User: A proline near the target's C-terminus lies among several side chains of a designed minibinder. The target is a bacterial DUF3467 domain-containing protein, possibly one domain of it.

Target: MEQEAKSQQIQMQADEMTLQGKYSNLVKITHTSEEFWLDFIAILPEPRVGKLLSRVIVSPAHAKRILRVLHENIRKYEETFGGIKESAEPSPKVEIVH

Starting binder: SDNEEHISYVADRGNEINITIRRLPDGIVEIEVRARGAGRDEPTIATVRVRPGEPVTIRVTFSPDMAIVIFMQVN

A model of the two together, with the target as the first chain:
Amino acid sequence: MEQEAKSQQIQMQADEMTLQGKYSNLVKITHTSEEFWLDFIAILPEPRVGKLLSRVIVSPAHAKRILRVLHENIRKYEETFGGIKESAEPSPKVEIVH
Amino acid sequence: SDNEEHISYVADRGNEINITIRRLPDGIVEIEVRARGAGRDEPTIATVRVRPGEPVTIRVTFSPDMAIVIFMQVN
């Protein structure tokens, strides 16, 4: 496939599976000094297992820009559709066995 | 930093788990777990110190029907 770059336009190319997208209900974020890893995971109802759907690796600066754009888009969403509701839950219990 | 690692888990219900792993001067590994239920400001915090390579199981229970179990081994 060829990218159209003659006038510095960016042409998006994606296969059918990528265009369908994946639903994630758990994200794992870790970093080093050089990279942020964004792991998108699906916790399946049966069996109860986490499946890694996609790992996206970005620079720290890019992660910061992603955060800014996401925050701005959430703000615009809430202005249009009302506040996003999140259920309050009890304080969690943490147990460590070693 | 080189002596700290950070791992964050965020579920779509808004539950958060933040783990900080530190290597102490004597080679002991300190694992701090901060867990926050959806819509809460204050985390539940637990800390353990282990030797490198010692297997660790972390269970974070958010409700009777929801727990996340993390198995780790830090070298």

How do they meet?

Expert: That proline is the target's Pro92. Binder strand 5 pairs with the tail that follows it, while binder strand 1 pairs with target residues Asn25 to Ile29. All structures and binding changes here are computed, and none is confirmed by measurement.

User: Each trial changes the binder and is compared with the working design, the best so far. Tyr9 in strand 1 rests against the target's Leu26 and Lys28. What does Tyr9Asp do?

Expert: It is predicted to impair binding, and no reliable pose emerges. A short, charged side chain probably cannot replace the ring's nonpolar surface.

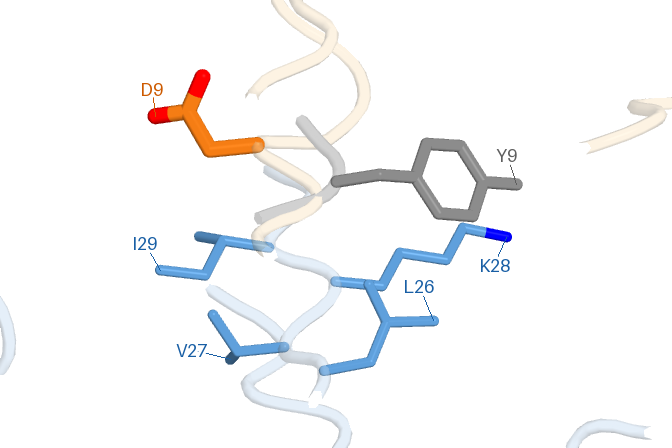
Tyr9Asp beside target Leu26 and Lys28, with the old side chain gray, the new one orange and target residues blue. Here and below, any dashes link polar atoms that lie close in one sampled model; the text goes by what most predictions agree on, which may be fewer bonds.

User: And Ser8Gln/Arg13Glu? Ser8 pairs with the backbone of target Ile29, and loop residue Arg13 forms a salt bridge with target Glu89.

Expert: The pair ranks lower, with its placement uncertain. Repulsion between Glu13 and Glu89 is plausible, though Gln8 may contribute.

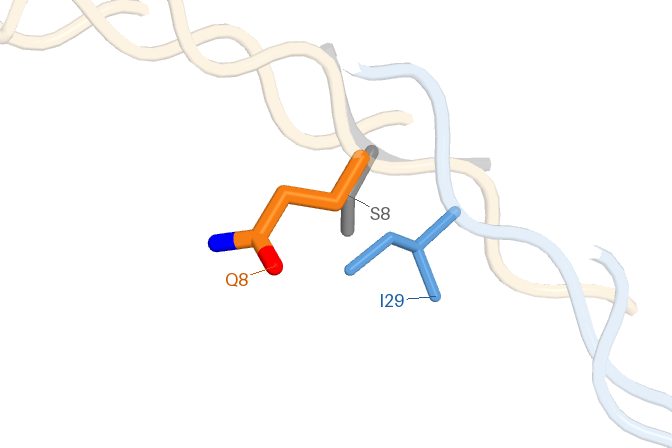
Ser8Gln near target Ile29.

User: Next is Val48Ile/Arg59Ala. Val48 in strand 4 contacts target Ile96 and His98; Arg59 in strand 5 pairs with target Glu95.

Expert: This is predicted to be neutral and is not kept. Both positions retain their contacts, although binder Glu54 loses its hydrogen bond to His98. The Glu95 pairing uses backbone atoms, which may explain why alanine suffices.

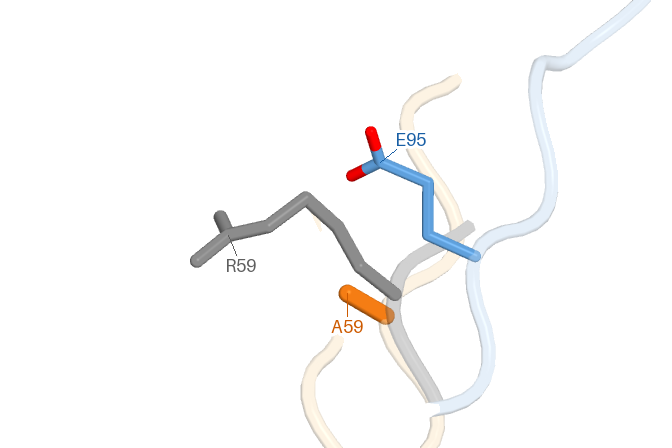
Arg59Ala near target Glu95.

User: What about Thr47Gln/Glu54Met/Ile58Glu? Thr47 grazes target Ile96, Ile58 packs against it, and Glu54 hydrogen-bonds to target His98.

Expert: Predicted affinity is much lower, and the complex cannot be modelled confidently. Putting a charge against nonpolar Ile96 is a likely cost, but the three changes are not separated.

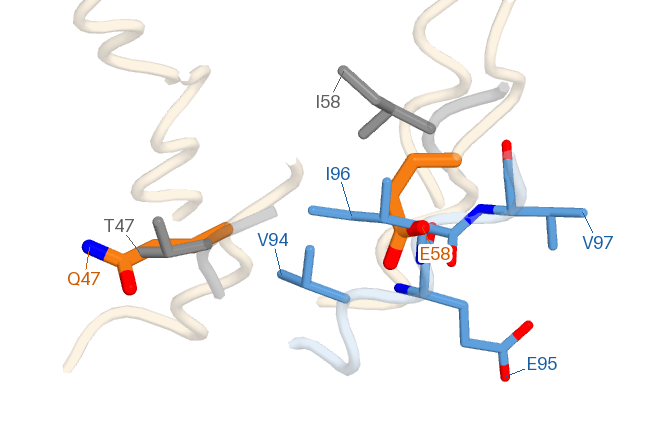
Ile58Glu and Thr47Gln near target Val94 to Val97, with the variant laid onto the earlier design's pose.

User: Met66 in strand 6 has no steady partner on the target. How does Met66Tyr fare?

Expert: It is predicted to improve binding and joins the working design. The ring brushes target Ile43 and Arg48, perhaps covering a little more surface, though such light contact explains little.

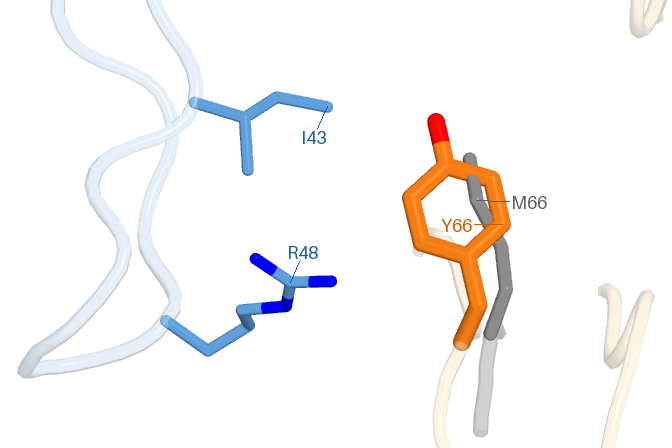
Met66Tyr near target Ile43 and Arg48.

User: Consider Ile7Leu/Tyr9Gln/Ala38Ser. Ile7 and Tyr9 lie against target Lys28, while loop residue Ala38 packs and shares a backbone hydrogen bond with target Glu89.

Expert: The combination ranks far lower and yields no dependable pose. Losing the ring at position 9 would fit the Tyr9Asp result, but the other changes could also matter.

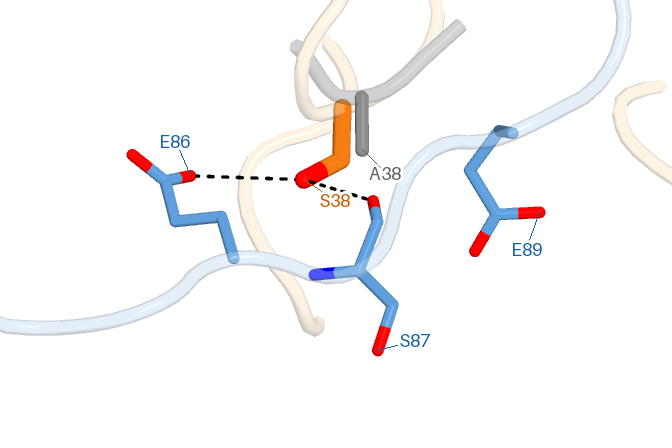
Ala38Ser near target Glu86, Ser87 and Glu89.

User: What if Tyr66, lightly touching target Ile43 and Arg48, is enlarged by Tyr66Trp?

Expert: Predicted affinity is about the same, so tyrosine stays. Tryptophan only skims Ile43, suggesting that the extra ring finds little to cover.

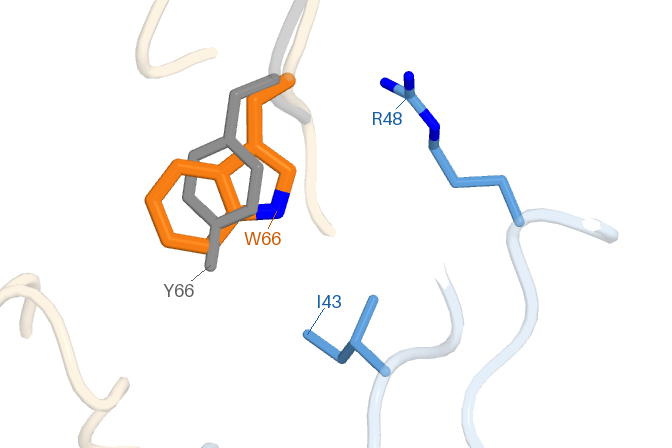
Tyr66Trp near target Ile43 and Arg48.

User: Now Thr44His/Val56Met. Thr44 in strand 4 hydrogen-bonds to the target's Pro92 backbone and contacts Pro92 and Val94. Val56 grazes target residues 96 to 98.

Expert: Together they are computed to be unfavorable. His44 contacts Pro92, Lys93 and Val94, its hydrogen bond shifting to the Val94 backbone, and Met56 meets His98. Threonine's original bond may be worth more than the added packing.

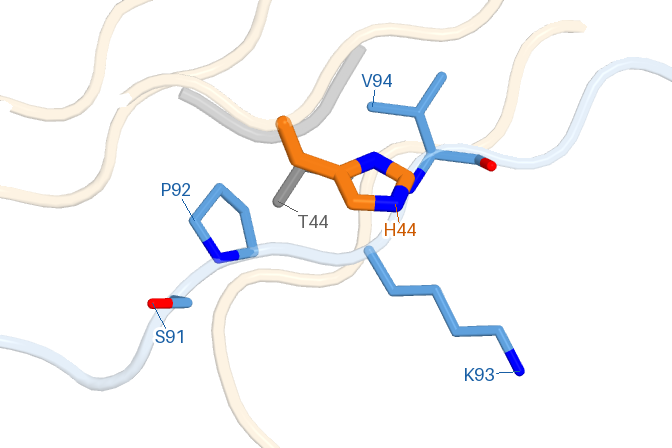
Thr44His beside target Ser91 to Val94.

User: How about Asp12Ala/Val50Ile/Tyr66Leu? Asp12 hydrogen-bonds to target Tyr23 and pairs with Asn25, Val50 contacts target His98, and Tyr66 brushes Ile43 and Arg48.

Expert: This variant ranks lower. Ala12 keeps Asn25 but loses Tyr23, Ile50 keeps His98, and Leu66 just reaches Ile43. Losing either the polar bond or the aromatic ring could be responsible.

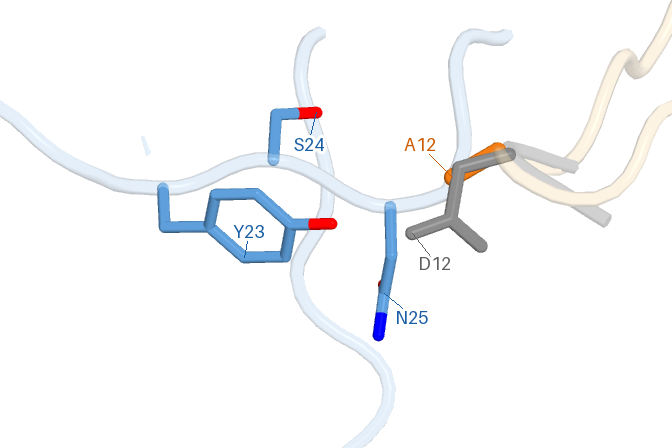
Asp12Ala near target Tyr23, Ser24 and Asn25.

User: And Ile7Val/Glu54Val/Ile68Val? Ile7 rests on target Lys28, Glu54 bonds to His98, and Ile68 in strand 6 grazes Leu26.

Expert: They are predicted to impair binding severely, leaving the pose unresolved. Two nonpolar side chains shrink and a hydrogen-bonding group disappears, so several losses may add up.

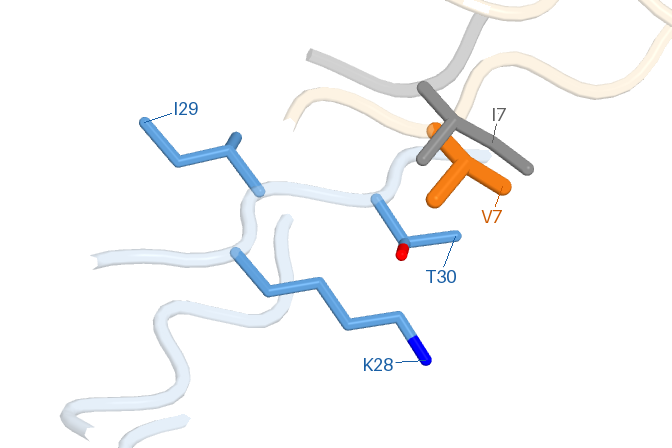
Ile7Val near target Lys28, Ile29 and Thr30.

User: What happens with Ala38Arg/Phe62Leu? Ala38 sits against target Glu89, and Phe62 in strand 5 against Pro92.

Expert: Predicted affinity is far lower, with no trustworthy placement. Arginine might crowd the loop despite its complementary charge, or leucine might cover the proline less well than a ring.

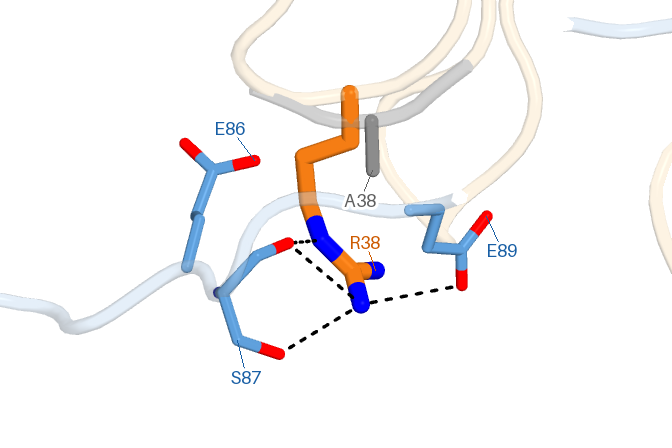
Ala38Arg near target Glu86, Ser87 and Glu89.

User: Val10 in strand 1 pairs with the backbone of target Val27. What does Val10Ile bring?

Expert: It is predicted to be deleterious. The pairing persists, so the contacts offer no explanation; the extra carbon may simply fit poorly.

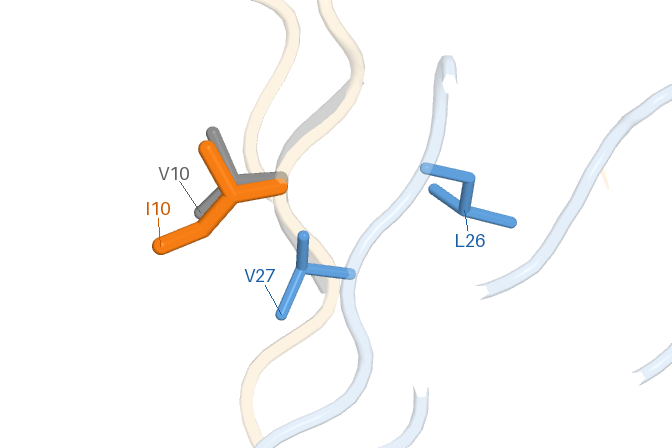
Val10Ile near target Leu26 and Val27.

User: Ala46 in strand 4 packs against target Val94 and Ile96. What of Ala46Tyr?

Expert: It is computed to be strongly unfavorable, and no convincing complex forms in the model. Tyrosine probably takes up room that those two side chains need.

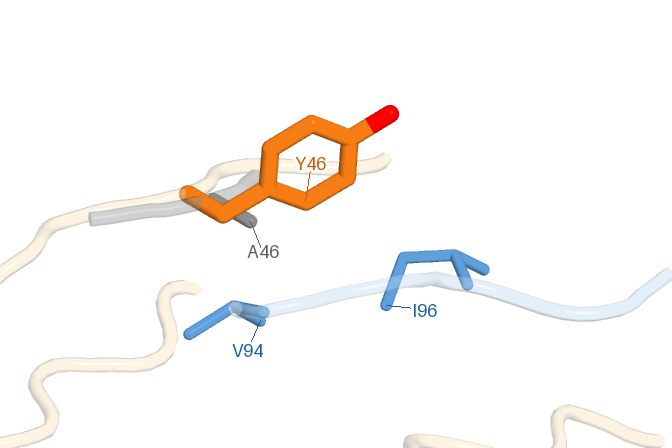
Ala46Tyr beside target Val94 and Ile96.

User: Next is Val50Ile/Phe62Trp, where Val50 meets target His98 and Phe62 meets Pro92.

Expert: Predicted affinity is much higher, and both changes are carried forward. Each keeps its partner. Binder Val60 gains contact with Pro92 as Ala35 loses it, Asn15 trades its Glu89 hydrogen bond for packing, and Asp12 loses its Tyr23 bond. Tryptophan's broad face may suit the proline ring, but neither change is tested alone.

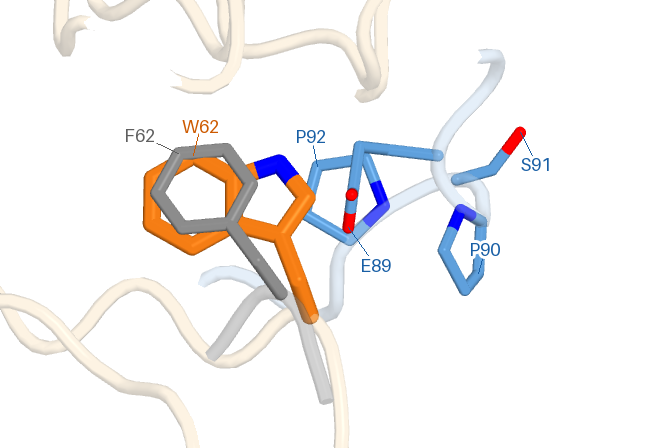
Phe62Trp beside target Glu89 to Pro92.

User: What about Pro55Ile/Arg59Trp? Loop residue Pro55 skims target Val97 and His98, and Arg59 pairs with Glu95.

Expert: The pair ranks much lower. Both keep those contacts and binder Ala35 regains Pro92, so the cause is unclear. Proline may help shape the loop, or tryptophan may be too bulky where alanine was tolerated.

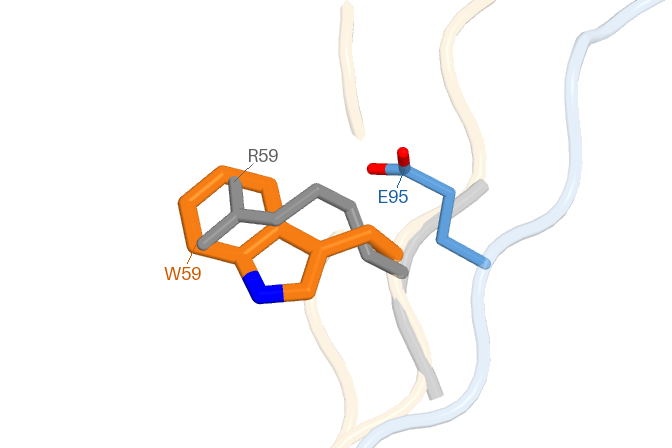
Arg59Trp near target Glu95.

User: Then His6Pro/Tyr9Phe/Ala46Gly. His6 contacts target His31 and makes a backbone hydrogen bond to Thr30. Tyr9 covers Leu26 and Lys28, and Ala46 meets Val94 and Ile96.

Expert: The set is predicted to be highly deleterious. Pro6 and Phe9 keep their partners and Ala35 regains Pro92, but Gly46 hardly reaches Val94 and Ile96. Removing the methyl may leave a gap, and both proline and glycine tend to destabilize strands.

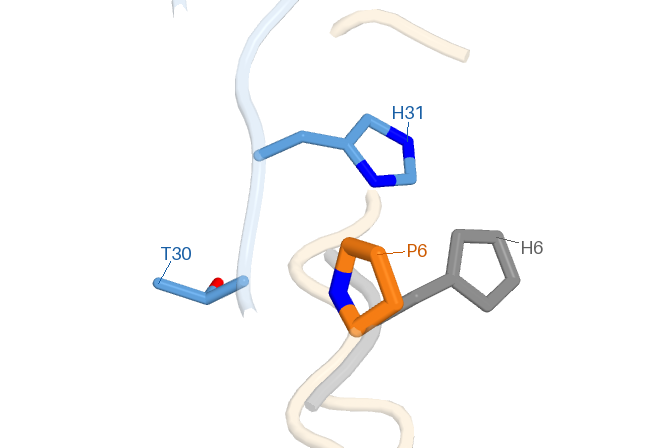
His6Pro near target Thr30 and His31.

User: How does Tyr9Phe/Gly37Ala/Gln73Glu do? Tyr9 lies on target Leu26 and Lys28, loop residue Gly37 brushes Glu89 to Pro92, and Gln73 has no steady partner.

Expert: It ranks far lower, and its binding mode is uncertain. Both variants containing Phe9 fare poorly, hinting that the hydroxyl matters, though alanine could also strain the loop.

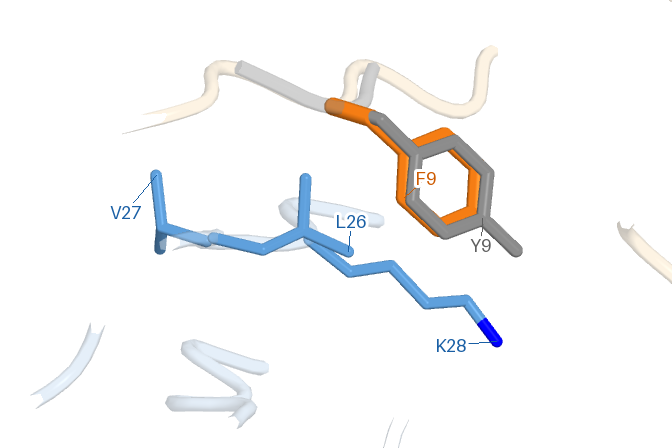
Tyr9Phe near target Leu26, Val27 and Lys28.

User: And Ala11Asp/Pro52Arg/Ser63Arg? Ala11 grazes target Asn25 and Leu26, while Pro52 in a loop and Ser63 in strand 5 make no steady target contact.

Expert: These are computed to be favorable, and all three enter the working design. Arg63 packs on target Pro90 and forms a salt bridge with Glu89, while binder Arg13 loses its own. Asp11 and Arg52 add no contacts, making Arg63 the likeliest contributor.

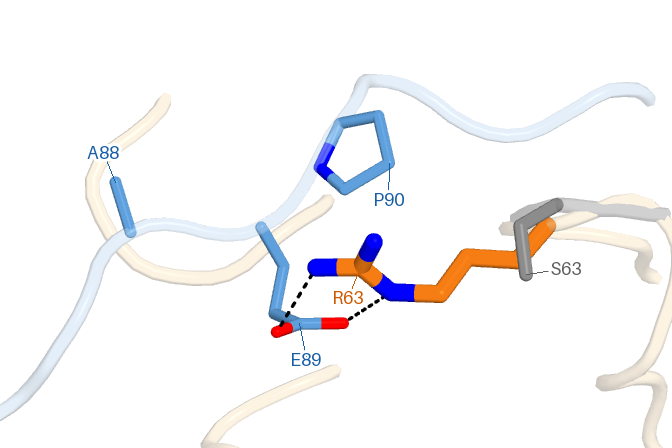
Ser63Arg beside target Ala88, Glu89 and Pro90.

User: What about Gly37Ala/Thr44Val/Arg63Ser? Gly37 skims target Glu89 to Pro92, Thr44 bonds to Pro92 and contacts Val94, and Arg63 engages Glu89 and Pro90.

Expert: Predicted affinity is lower. Ala37 packs on Glu89 and binder Arg40 on Ser91, but Val44 retains only its packing and Ser63 loses steady contact. The missing hydrogen bond and salt bridge probably outweigh the gains.

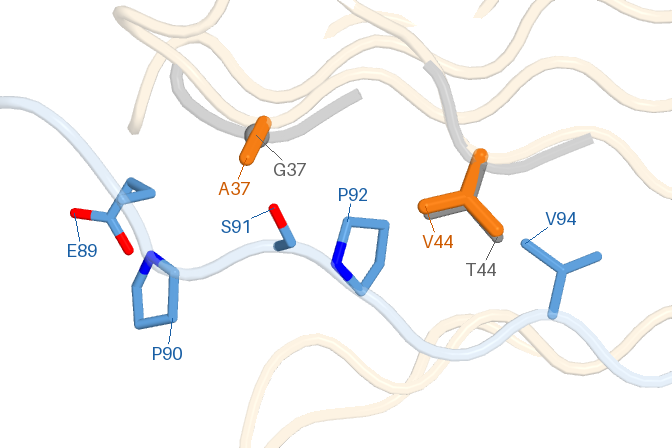
Thr44Val and Gly37Ala near target Glu89 to Pro92 and Val94.

User: Which design is best overall?

Expert: The one carrying Ala11Asp/Val50Ile/Pro52Arg/Phe62Trp/Ser63Arg/Met66Tyr. Its predicted affinity is far higher than the starting binder's, and its interface is modelled confidently.

Final binder: SDNEEHISYVDDRGNEINITIRRLPDGIVEIEVRARGAGRDEPTIATVRIRRGEPVTIRVTWRPDYAIVIFMQVN

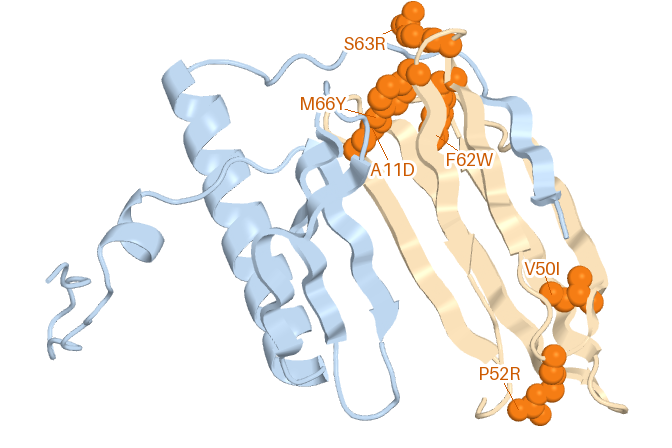
The whole final complex, with the target pale blue, the binder pale orange and side chains that differ from the start as orange spheres.

User: What does this target want from a binder?

Expert: The predictions favor backbone pairing along both Asn25 to Ile29 and Lys93 to Val97, supported by closely fitted side chains. On the binder, that means tyrosine at 9 over target Leu26 and Lys28, valine at 10, and an aromatic ring at 66 near Ile43. Along the target's tail, they favor alanine at binder position 46 against Val94 and Ile96, with nonpolar neighbors at 48, 50 and 58. With less certainty, since these were changed in groups, they favor tryptophan at 62 over Pro90 and Pro92, threonine at 44 bonding to the Pro92 backbone, and arginine at 63 facing Glu89.

They disfavor aspartate at 9, isoleucine at 10 and a bulky ring at 46, and probably also glycine at 46 and acidic side chains facing the target's Ile96 or Glu89.